# Fitting a minibinder to a FliG C-terminal domain-containing protein

How does a small protein grip a surface that mixes exposed backbone, greasy patches and charges of both signs? Every polar group it buries gives up water and needs a new partner, while every hydrophobic patch needs a matching shape. Our target, a flagellar motor switch protein FliG C-terminal domain-containing protein from Bacillota, poses this problem.

Here is the target: MPKYRQDDEQISDGVNLLISILVRYPEIGTINFDPRQDSLKMTFLLSSIPSPQEFAALEQVMLNSVLAYHMLEGVSVTTAEIQLNKYDQVAMVTILRDVHTLSKGEIALMITLLRERLKDRLITDHNEAMLEEDLLIQEELIDNMLQSMKQKEIVQSLIGIREDGRVLVFNK

And here is the starting minibinder, 65 residues long: EIEIAVAKLDDGDFLLGLDEETDRILVFDRDTGELLSPLEVGEAGSPVSRALKQILRKIMEAEEQ

Predicted structure:
């Protein structure tokens, strides 16, 4: 749709961030941006419920990884949470991070850890058409958009989802 | 007019639902209940979308009983 969209420059950066992350990382089911908390919530879908021990280990590794990254960057993390929700025989893992301290490298690390710990349980789409160079380009877009969002105040809430082979973003 | 069973999957300022007639995921403003329209489109696969629809379907079934 080439027509003028109603989003302004600051909402466009947030929309592009969510799209870039969802395009790059087929593991992510939804992304939610909360402008009041300046936070990004990433949700992952599991085909079976991990044991309490498996989830506790995952939680520990994820939180330790966020803390280690913070120490290397010299930045104080304000939000880092991981939750598990169960829905009969399937589950949802949610990771909440503040955008101010989030980086593209941290996202890549979190996805790698989830894949290593959850394996076949982690439901993912596939980027069959994307070459390694295309993935790196998406990672640079994520980095650019994160930097832009750290400099601007986005006042609208955003959610990105996947449906029917598409990535969709909504605002309010 | 479409009647929509809204499965309450709390996702911040949004609620997610499933339109069983079209098998589409619907996104609502949590505060007003308004059905929202998407801003942008990209490419994705189907497995994640199917899993989310299963979760929404389970939530709707639990609320109907």
């Amino acid at each position: 749709m080439p027509k003028y969209r109603q989003d302004d420059e600051q909402i466009s950066d947030g929309v592009n961030l969510l799209i870039s992350i969802l395009v790059r990382y087929p593991e992510i089911g939804t992304i939610n941006f909360d402008p009041r908390q300046d936070s990004l919530k990433m949700t992952f879908l599991l085909s079976s419920i991990p044991s309490p021990q498996e989830f506790a280990a995952l939680e520990q590794v994820m939180l330790n990884s966020v803390l280690a990254y913070h120490m290397l960057e010299g930045v104080s993390v304000t939000t880092a949470e991981i939750q598990l929700n169960k829905y009969d025989q399937v589950a949802m893992v949610t990771i909440l991070r503040d955008v101010h301290t989030l980086s593209k490298g941290e996202i890549a690390l979190m996805i790698t850890l989830l894949r290593e710990r959850l394996k076949d349980r982690l439901i993912t789409d596939h980027n069959e058409a994307m070459l390694e160079e295309d993935l790196l380009i998406q990672e640079e877009l994520i980095d650019n958009m994160l930097q832009s969002m750290k400099q601007k105040e986005i006042v609208q809430s955003l959610i990105g989802i996947r449906e029917d082979g598409r990535v969709l973003v909504f605002n309010k | 007019e479409i009647e929509i069973a809204v499965a309450k999957l709390d996702d911040g300022d949004f609620l997610l639902g499933l339109d069983e007639e079209t098998d589409r995921i619907l996104v609502f403003d949590r505060d007003t209940g308004e059905l929202l329209s998407p801003l942008e489109v990209g490419e994705a696969g189907s497995p994640v979308s199917r899993a989310l629809k299963q979760i929404l379907r389970k939530i709707m079934e639990a609320e109907e009983q």

All the structures and binding outcomes we discuss are computer predictions, not measurements.

The binder meets the target with four strands, their loops and a helix. Each design adds substitutions to the best so far, which we call the incumbent.

## F14D+D29W

We first evaluate F14D+D29W, and this binder is predicted to bind more weakly than the start. Binder Phe14 lies against target residues 157–159 and 170–172, while binder Asp29 pairs with the target's Lys172. The variant cannot be placed reliably, so we can only infer that losing the ring, the charge pair or both is costly.

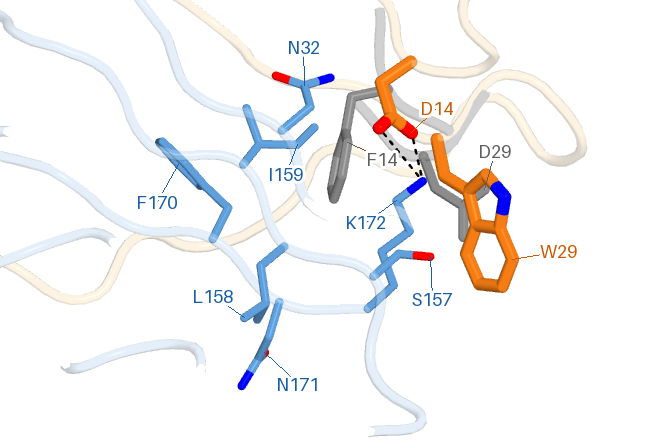
F14D+D29W near target Ile159, Phe170 and Lys172, with old side chains gray, new ones orange and target residues blue. Here and below, any dashes link polar atoms that lie close in one sampled model; a bond that most other predictions lack is treated as absent in the text.

## I25V+P38K+K58N

We try I25V+P38K+K58N, and modelled binding drops sharply. In the incumbent, binder Ile25 touches target Ile161 and Glu163, Pro38 rests on target Leu168 and Phe170, and Lys58 pairs with target Asp88. No trustworthy new structure emerges. Lysine seems ill suited to the proline's greasy seat, but any of the three could contribute.

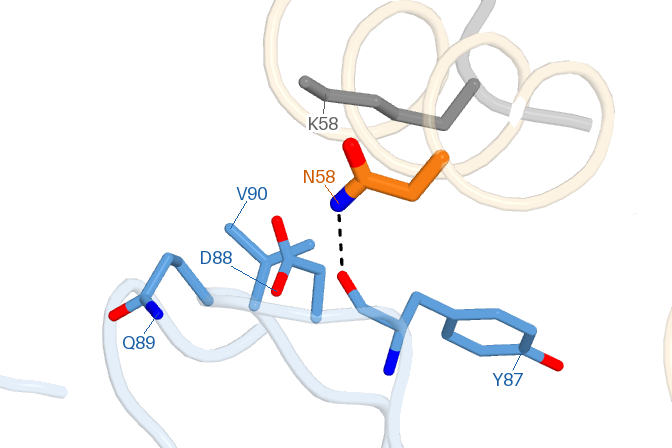
K58N beside target Tyr87, Asp88 and Val90.

## D10I+D13E+L39Y

Taken together, D10I+D13E+L39Y appears to favor binding in the model. On the binder's fourth strand, Tyr39 keeps leucine's backbone hydrogen bond to target Val169 and reaches the target's Ile11 and Val15. Loop residue Glu13 trades a salt bridge with target Arg36 for one with Lys172, while binder Ile10 makes no lasting contact. The ring's added hydrophobic reach plausibly helps, and all three substitutions carry forward.

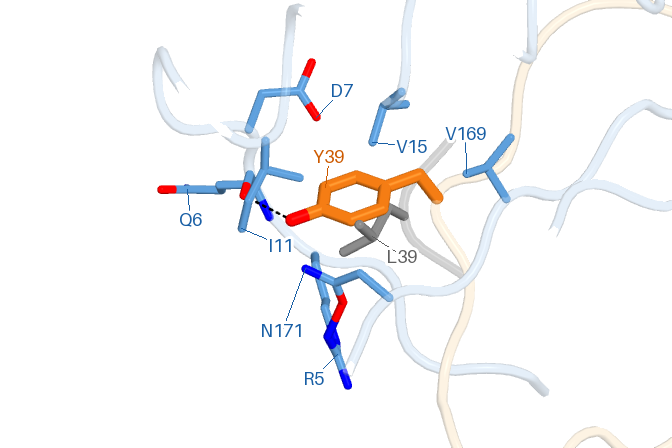
L39Y among target Ile11, Val15 and Val169.

## A44G+G45S+V48I

Predicted affinity after A44G+G45S+V48I stands about level with the incumbent's. In the binder's loop, Gly44 loses packing against target Arg162 but adds a backbone bond to Asp164, and Ser45 loses the bond to target Asp125. On the helix, Ile48 meets the same neighbors as valine. Gains and losses may cancel, and the incumbent stays.

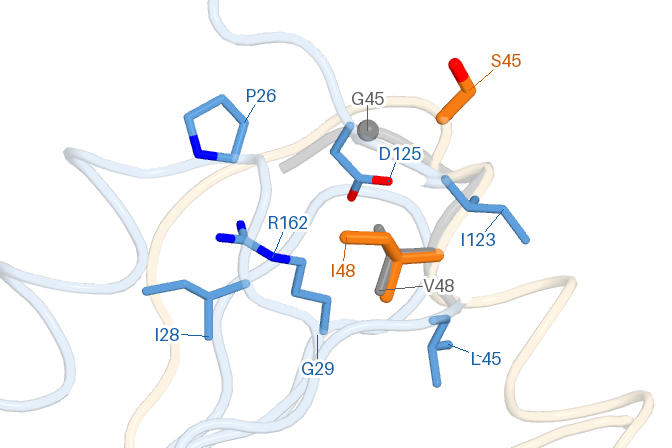
G45S+V48I near target Gly29, Ile123, Asp125 and Arg162.

## R24E+P38I

When R24E+P38I is applied, binding is expected to weaken. Arg24, on the binder's third strand, forms salt bridges with target Glu163 and Asp164. Glutamate loses both and brings negative charge toward an acidic patch. Binder Ile38 keeps proline's partners, so the charge reversal is the likelier cause.

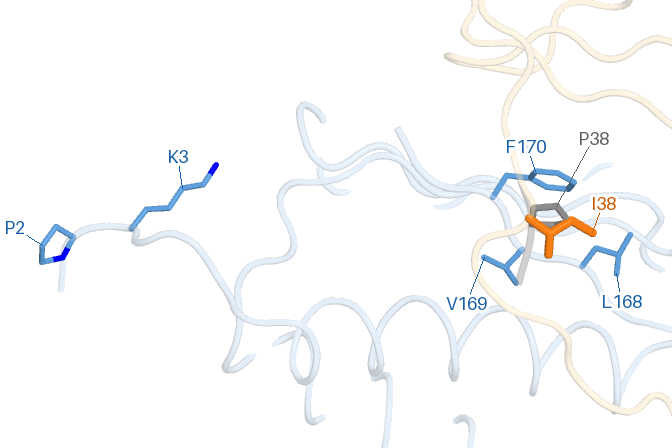
P38I against target Leu168 and Phe170.

## D29P+L36E

We evaluate D29P+L36E, and computed binding is weaker than the incumbent's. Binder Asp29 gives up the carboxylate that pairs with target Lys172, and Leu36, which leans on target Phe170, becomes charged. Proline could also distort the third strand, since it lacks a backbone hydrogen bond donor. The new arrangement is too uncertain to tell.

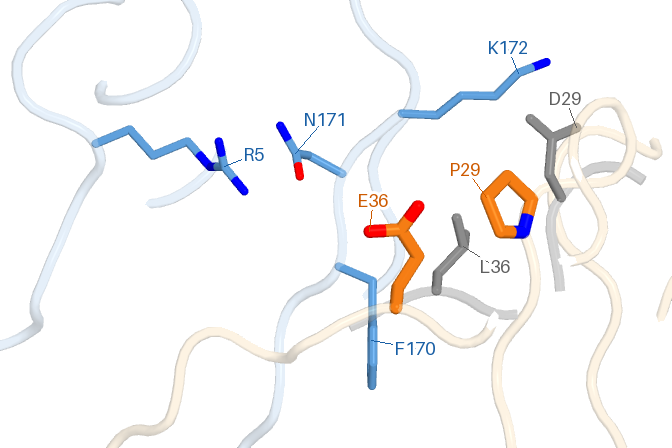
D29P+L36E near target Phe170 and Lys172.

## D11Q+G12A+I25Q

We try D11Q+G12A+I25Q, and binding falls, according to the model. Binder Gln11 loses the salt bridge to target Lys41, Ala12 gains contact with target Asn32, and Gln25 adds hydrogen bonds to target Arg162 and Glu163. These contacts do not readily explain the decline, though burying a polar amide beside target Ile161 may cost more than its bonds repay.

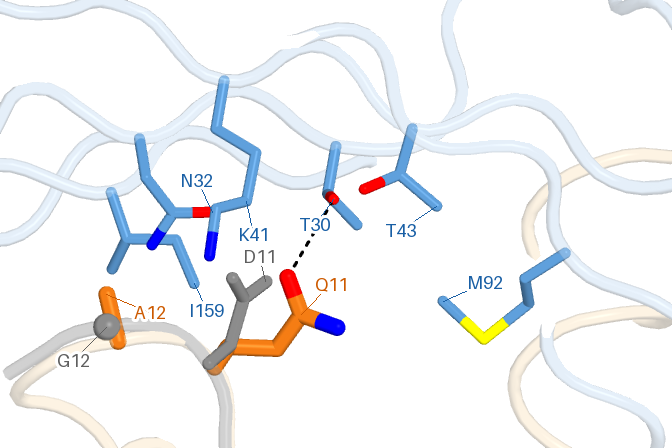
D11Q+G12A beside target Thr30, Asn32 and Lys41.

## I25R+E40Y+I55M

As a set, I25R+E40Y+I55M is predicted to disfavor binding. Binder Arg25 loses the backbone bond to target Glu163, and neighboring Arg24 loses its salt bridge to that residue. Tyr40 leaves target Arg166 and Leu168 for Ile19 and Val169, while Met55 on the helix exchanges target Val90 for Leu45. Disturbance of the third strand is one possible cause.

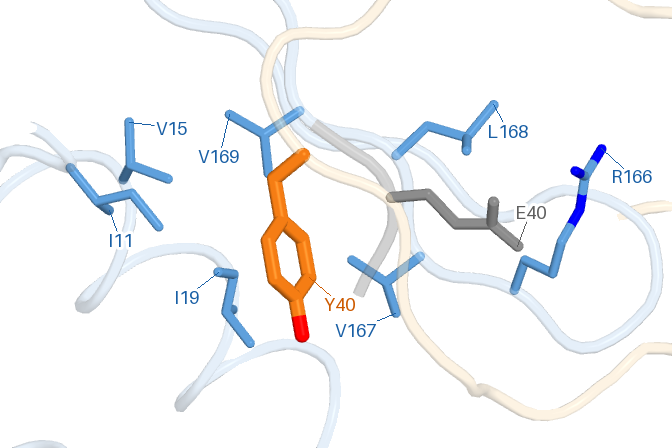
E40Y among target Ile19, Arg166, Leu168 and Val169.

## F14Y+E40W+E43K

Modelled affinity after F14Y+E40W+E43K stands below the incumbent's. Binder Tyr14 hydrogen bonds to target Ser157 and Leu158 but loses Phe170. Trp40 abandons target Arg166 and Leu168 for Tyr4, and binder Lys43 remains peripheral. Again a large ring at position 40 leaves the partners glutamate holds, suggesting a poor fit.

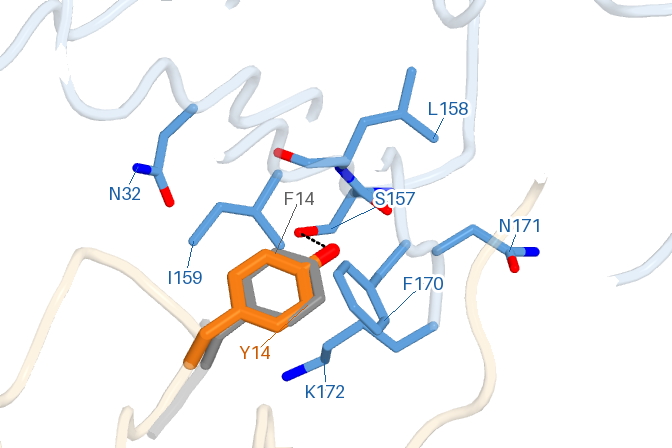
F14Y beside target Ser157, Leu158, Ile159 and Phe170.

## L9I+E40L+V41E

With L9I+E40L+V41E applied, the predicted grip on the target loosens. Binder Ile9 only grazes target Met92, and Leu40 loses glutamate's hold on target Arg166 and Leu168. Glu41 gives up both valine's packing against target Ile19 and its backbone bond to Val167. A charge probably suits this hydrophobic strand position poorly.

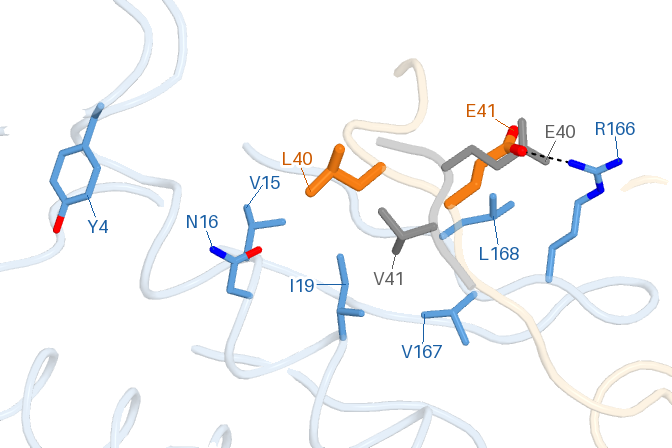
E40L+V41E near target Ile19, Arg166, Val167 and Leu168.

## D31E+L52V

Evaluating D31E+L52V gives a binder predicted to be weaker than the incumbent. Binder Asp31 pairs from its loop with target Lys172, whereas glutamate hardly engages it. Helix position 52 has little target contact either way. The longer acid may misplace its charge, or valine, a poorer helix former, may unsettle the binder itself.

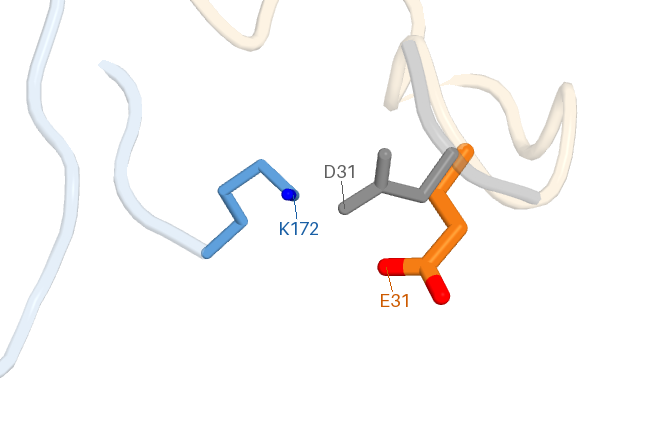
D31E beside target Lys172.

## D11R+E43V

We try D11R+E43V, and modelled binding holds roughly steady. Binder Arg11 loses the links to target Lys41 and Thr30 but keeps its backbone bond to Asn32. Val43 settles against target residues 165–167. Either that packing compensates or the lost salt bridge matters little. We keep the incumbent.

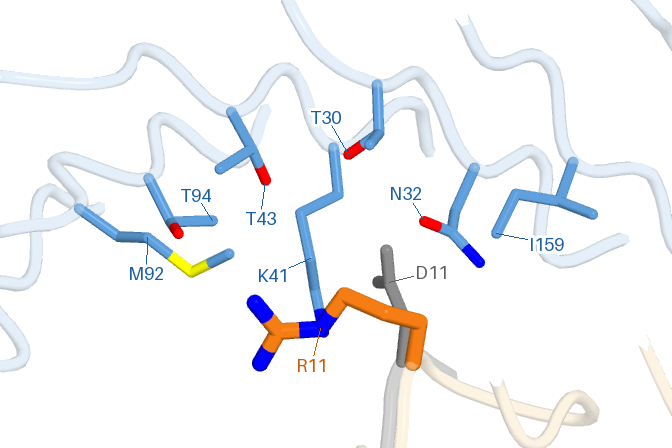
D11R near target Thr30, Asn32, Lys41 and Ile159.

## D11S+A44S+V48I

Taken as a group, D11S+A44S+V48I appears to improve predicted binding. Binder Ser11 retains both hydrogen bonds to target Asn32 without the Lys41 salt bridge. Ser44 turns alanine's simple contact with target Arg162 into a hydrogen bond, and binder Ile48 keeps valine's partners. Since V48I also appears in an earlier neutral design, the serines are tempting explanations, though neither is isolated. This becomes the incumbent.

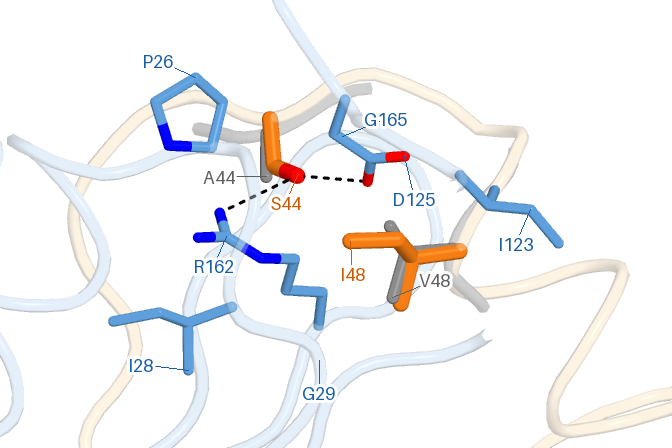
A44S+V48I among target Ile123, Asp125, Arg162 and Gly165.

## G42I+S44G

Computed affinity after G42I+S44G stands far below the incumbent's. Binder Gly44 loses serine's bonds to target Arg162 and Gly165, and binder Ile42 finds no stable partner. Glycine at 44 is tolerated in an earlier design, so suspicion leans toward Ile42, whose branched side chain may not fit where glycine passes close to the target.

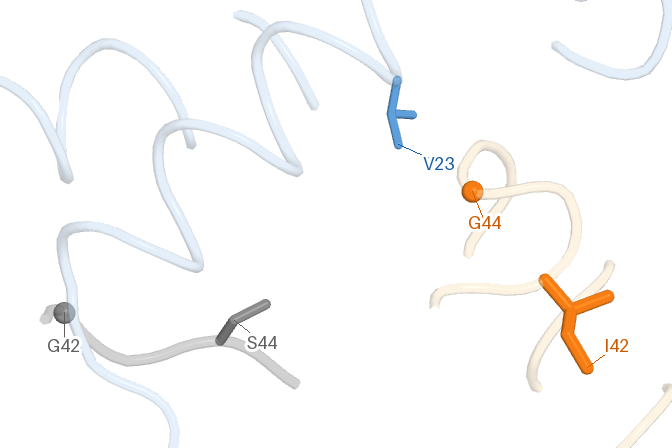
G42I+S44G with target Val23, the old binder laid onto the new pose.

## E40V+P47E

When E40V+P47E is applied, binding is expected to strengthen. Binder Val40 gives up the salt bridge to target Arg166 but nestles against that residue, Tyr4 and Leu168. Valine favors strands and may fit here better than the larger side chains. Early in the helix, Glu47 replaces proline's packing against target Asp125 with a backbone hydrogen bond. Both substitutions carry forward.

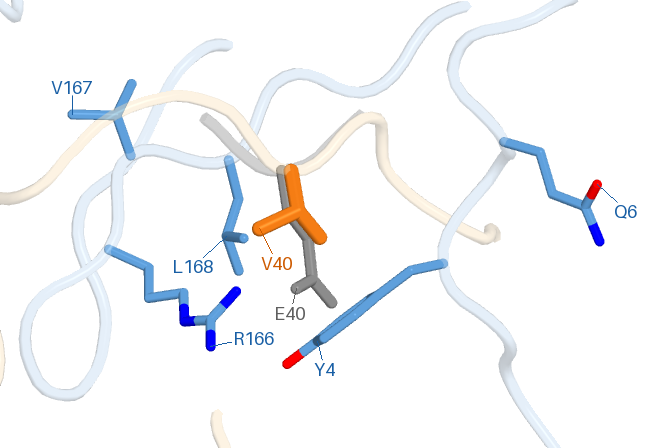
E40V among target Tyr4, Arg166 and Leu168.

## Y39L+S44A

We evaluate Y39L+S44A, and this binder is modelled to bind less tightly than the incumbent. Both positions return to their starting residues. Leu39 loses tyrosine's contacts with target Arg5, Ile11 and Val15, and Ala44 loses hydrogen bonds to target Asp125 and Arg162. Both keep their backbone bonds, suggesting that at least one of the removed side chains earns its place.

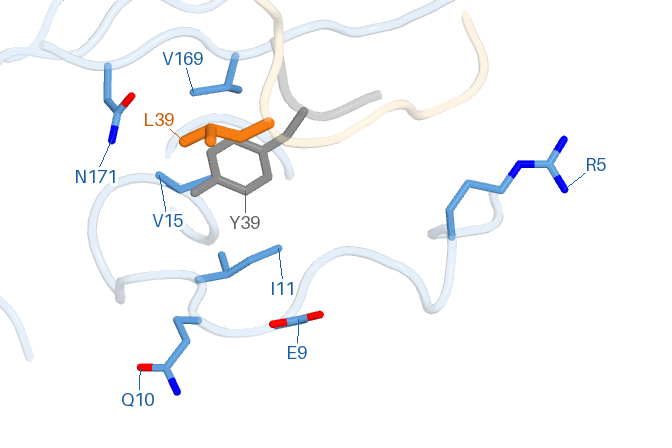
Y39L near target Arg5, Ile11, Val15 and Val169.

## D23K+R24V+I25N

We try D23K+R24V+I25N, and predicted binding falls steeply. Binder Asp23 is marginal to the interface, but Arg24 pairs with target Asp164, and Ile25 holds target Ile161 and Glu163. With no dependable structure for the variant, we infer that removing both positive charge at 24 and hydrophobic packing at 25 undermines this strand's hold.

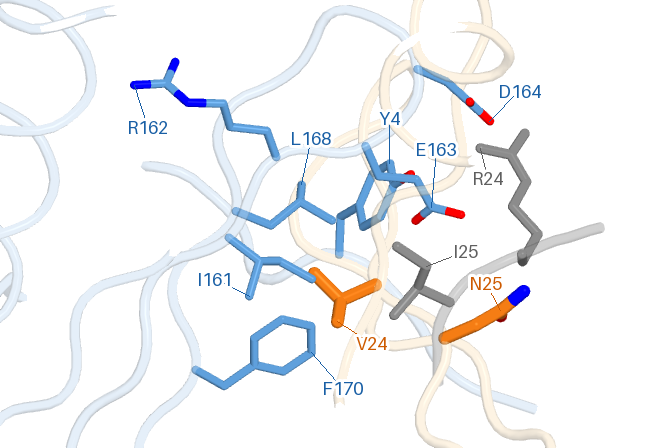
R24V+I25N near target Ile161, Glu163 and Asp164, the variant laid onto the earlier design's pose.

## S37A+K58V

Taken as a pair, S37A+K58V appears to favor modelled binding. Binder Ala37 releases the loop's bonds to target Lys3 and Arg5. On the helix, Val58 exchanges a salt bridge with target Asp88 for packing against Tyr87 and Asp88. Elsewhere, binder Gly42, Gly45 and Ser49 gain hydrogen bonds to target Val167, Gly165 and Asp164, respectively, so the benefit may come partly from how the whole binder settles. Both substitutions stay.

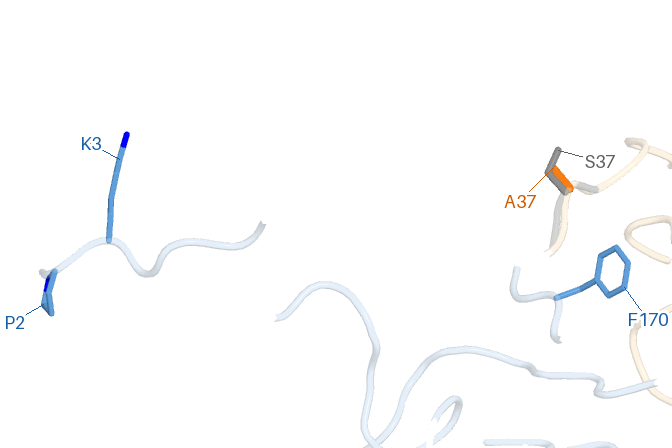
S37A near target Pro2, Lys3 and Phe170.

## What this target asks of a binder

That last design is the best overall, with predicted binding far stronger than the start's. It carries D10I+D11S+D13E+S37A+L39Y+E40V+A44S+P47E+V48I+K58V.

Here is its sequence: EIEIAVAKLISGEFLLGLDEETDRILVFDRDTGELLAPYVVGESGSEISRALKQILRVIMEAEEQ

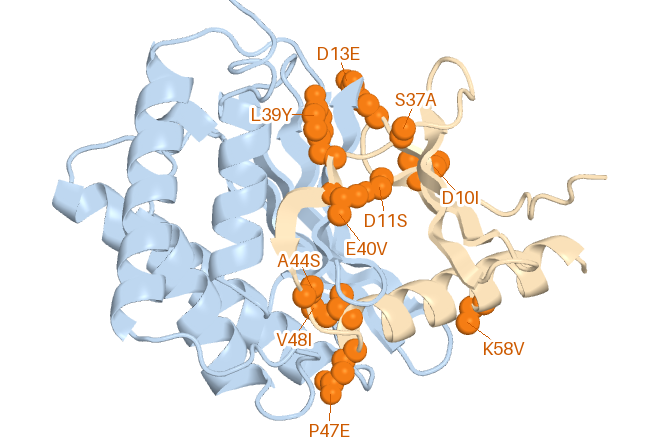
The final complex, with the target pale blue, the binder pale orange and side chains that differ from the start as orange spheres.

The predictions favor a binder whose fourth strand pairs with the backbone of target Val167 and Val169. That strand carries tyrosine at 39, compact valines at 40 and 41, and glycine at 42. Beyond it, a small hydroxyl at binder position 44 links target Asp125 and Arg162. The helix offers branched hydrophobic side chains, at 48 for target Ile123 and at 55, 58 and 59 for target Tyr87.

They also favor keeping binder Phe14 against target Ile159, Ile25 against target Ile161, and Pro38 against target Leu168 and Phe170. Charge seems most useful in two places: binder Arg24 beside target Glu163 and Asp164, and binder Glu13, Asp29 and Asp31 around target Lys172. The salt bridges from binder positions 11, 40 and 58 appear replaceable.

Designs fare worse in the predictions when they put charge at binder positions 14, 36, 38 or 41, polar groups at 25, or bulk at 40 or 42, and when they replace Arg24, Asp29 or Asp31. Because the substitutions come in groups, each preference remains an inference. Overall, the predictions favor side chains that fill the available space while letting the two backbones meet.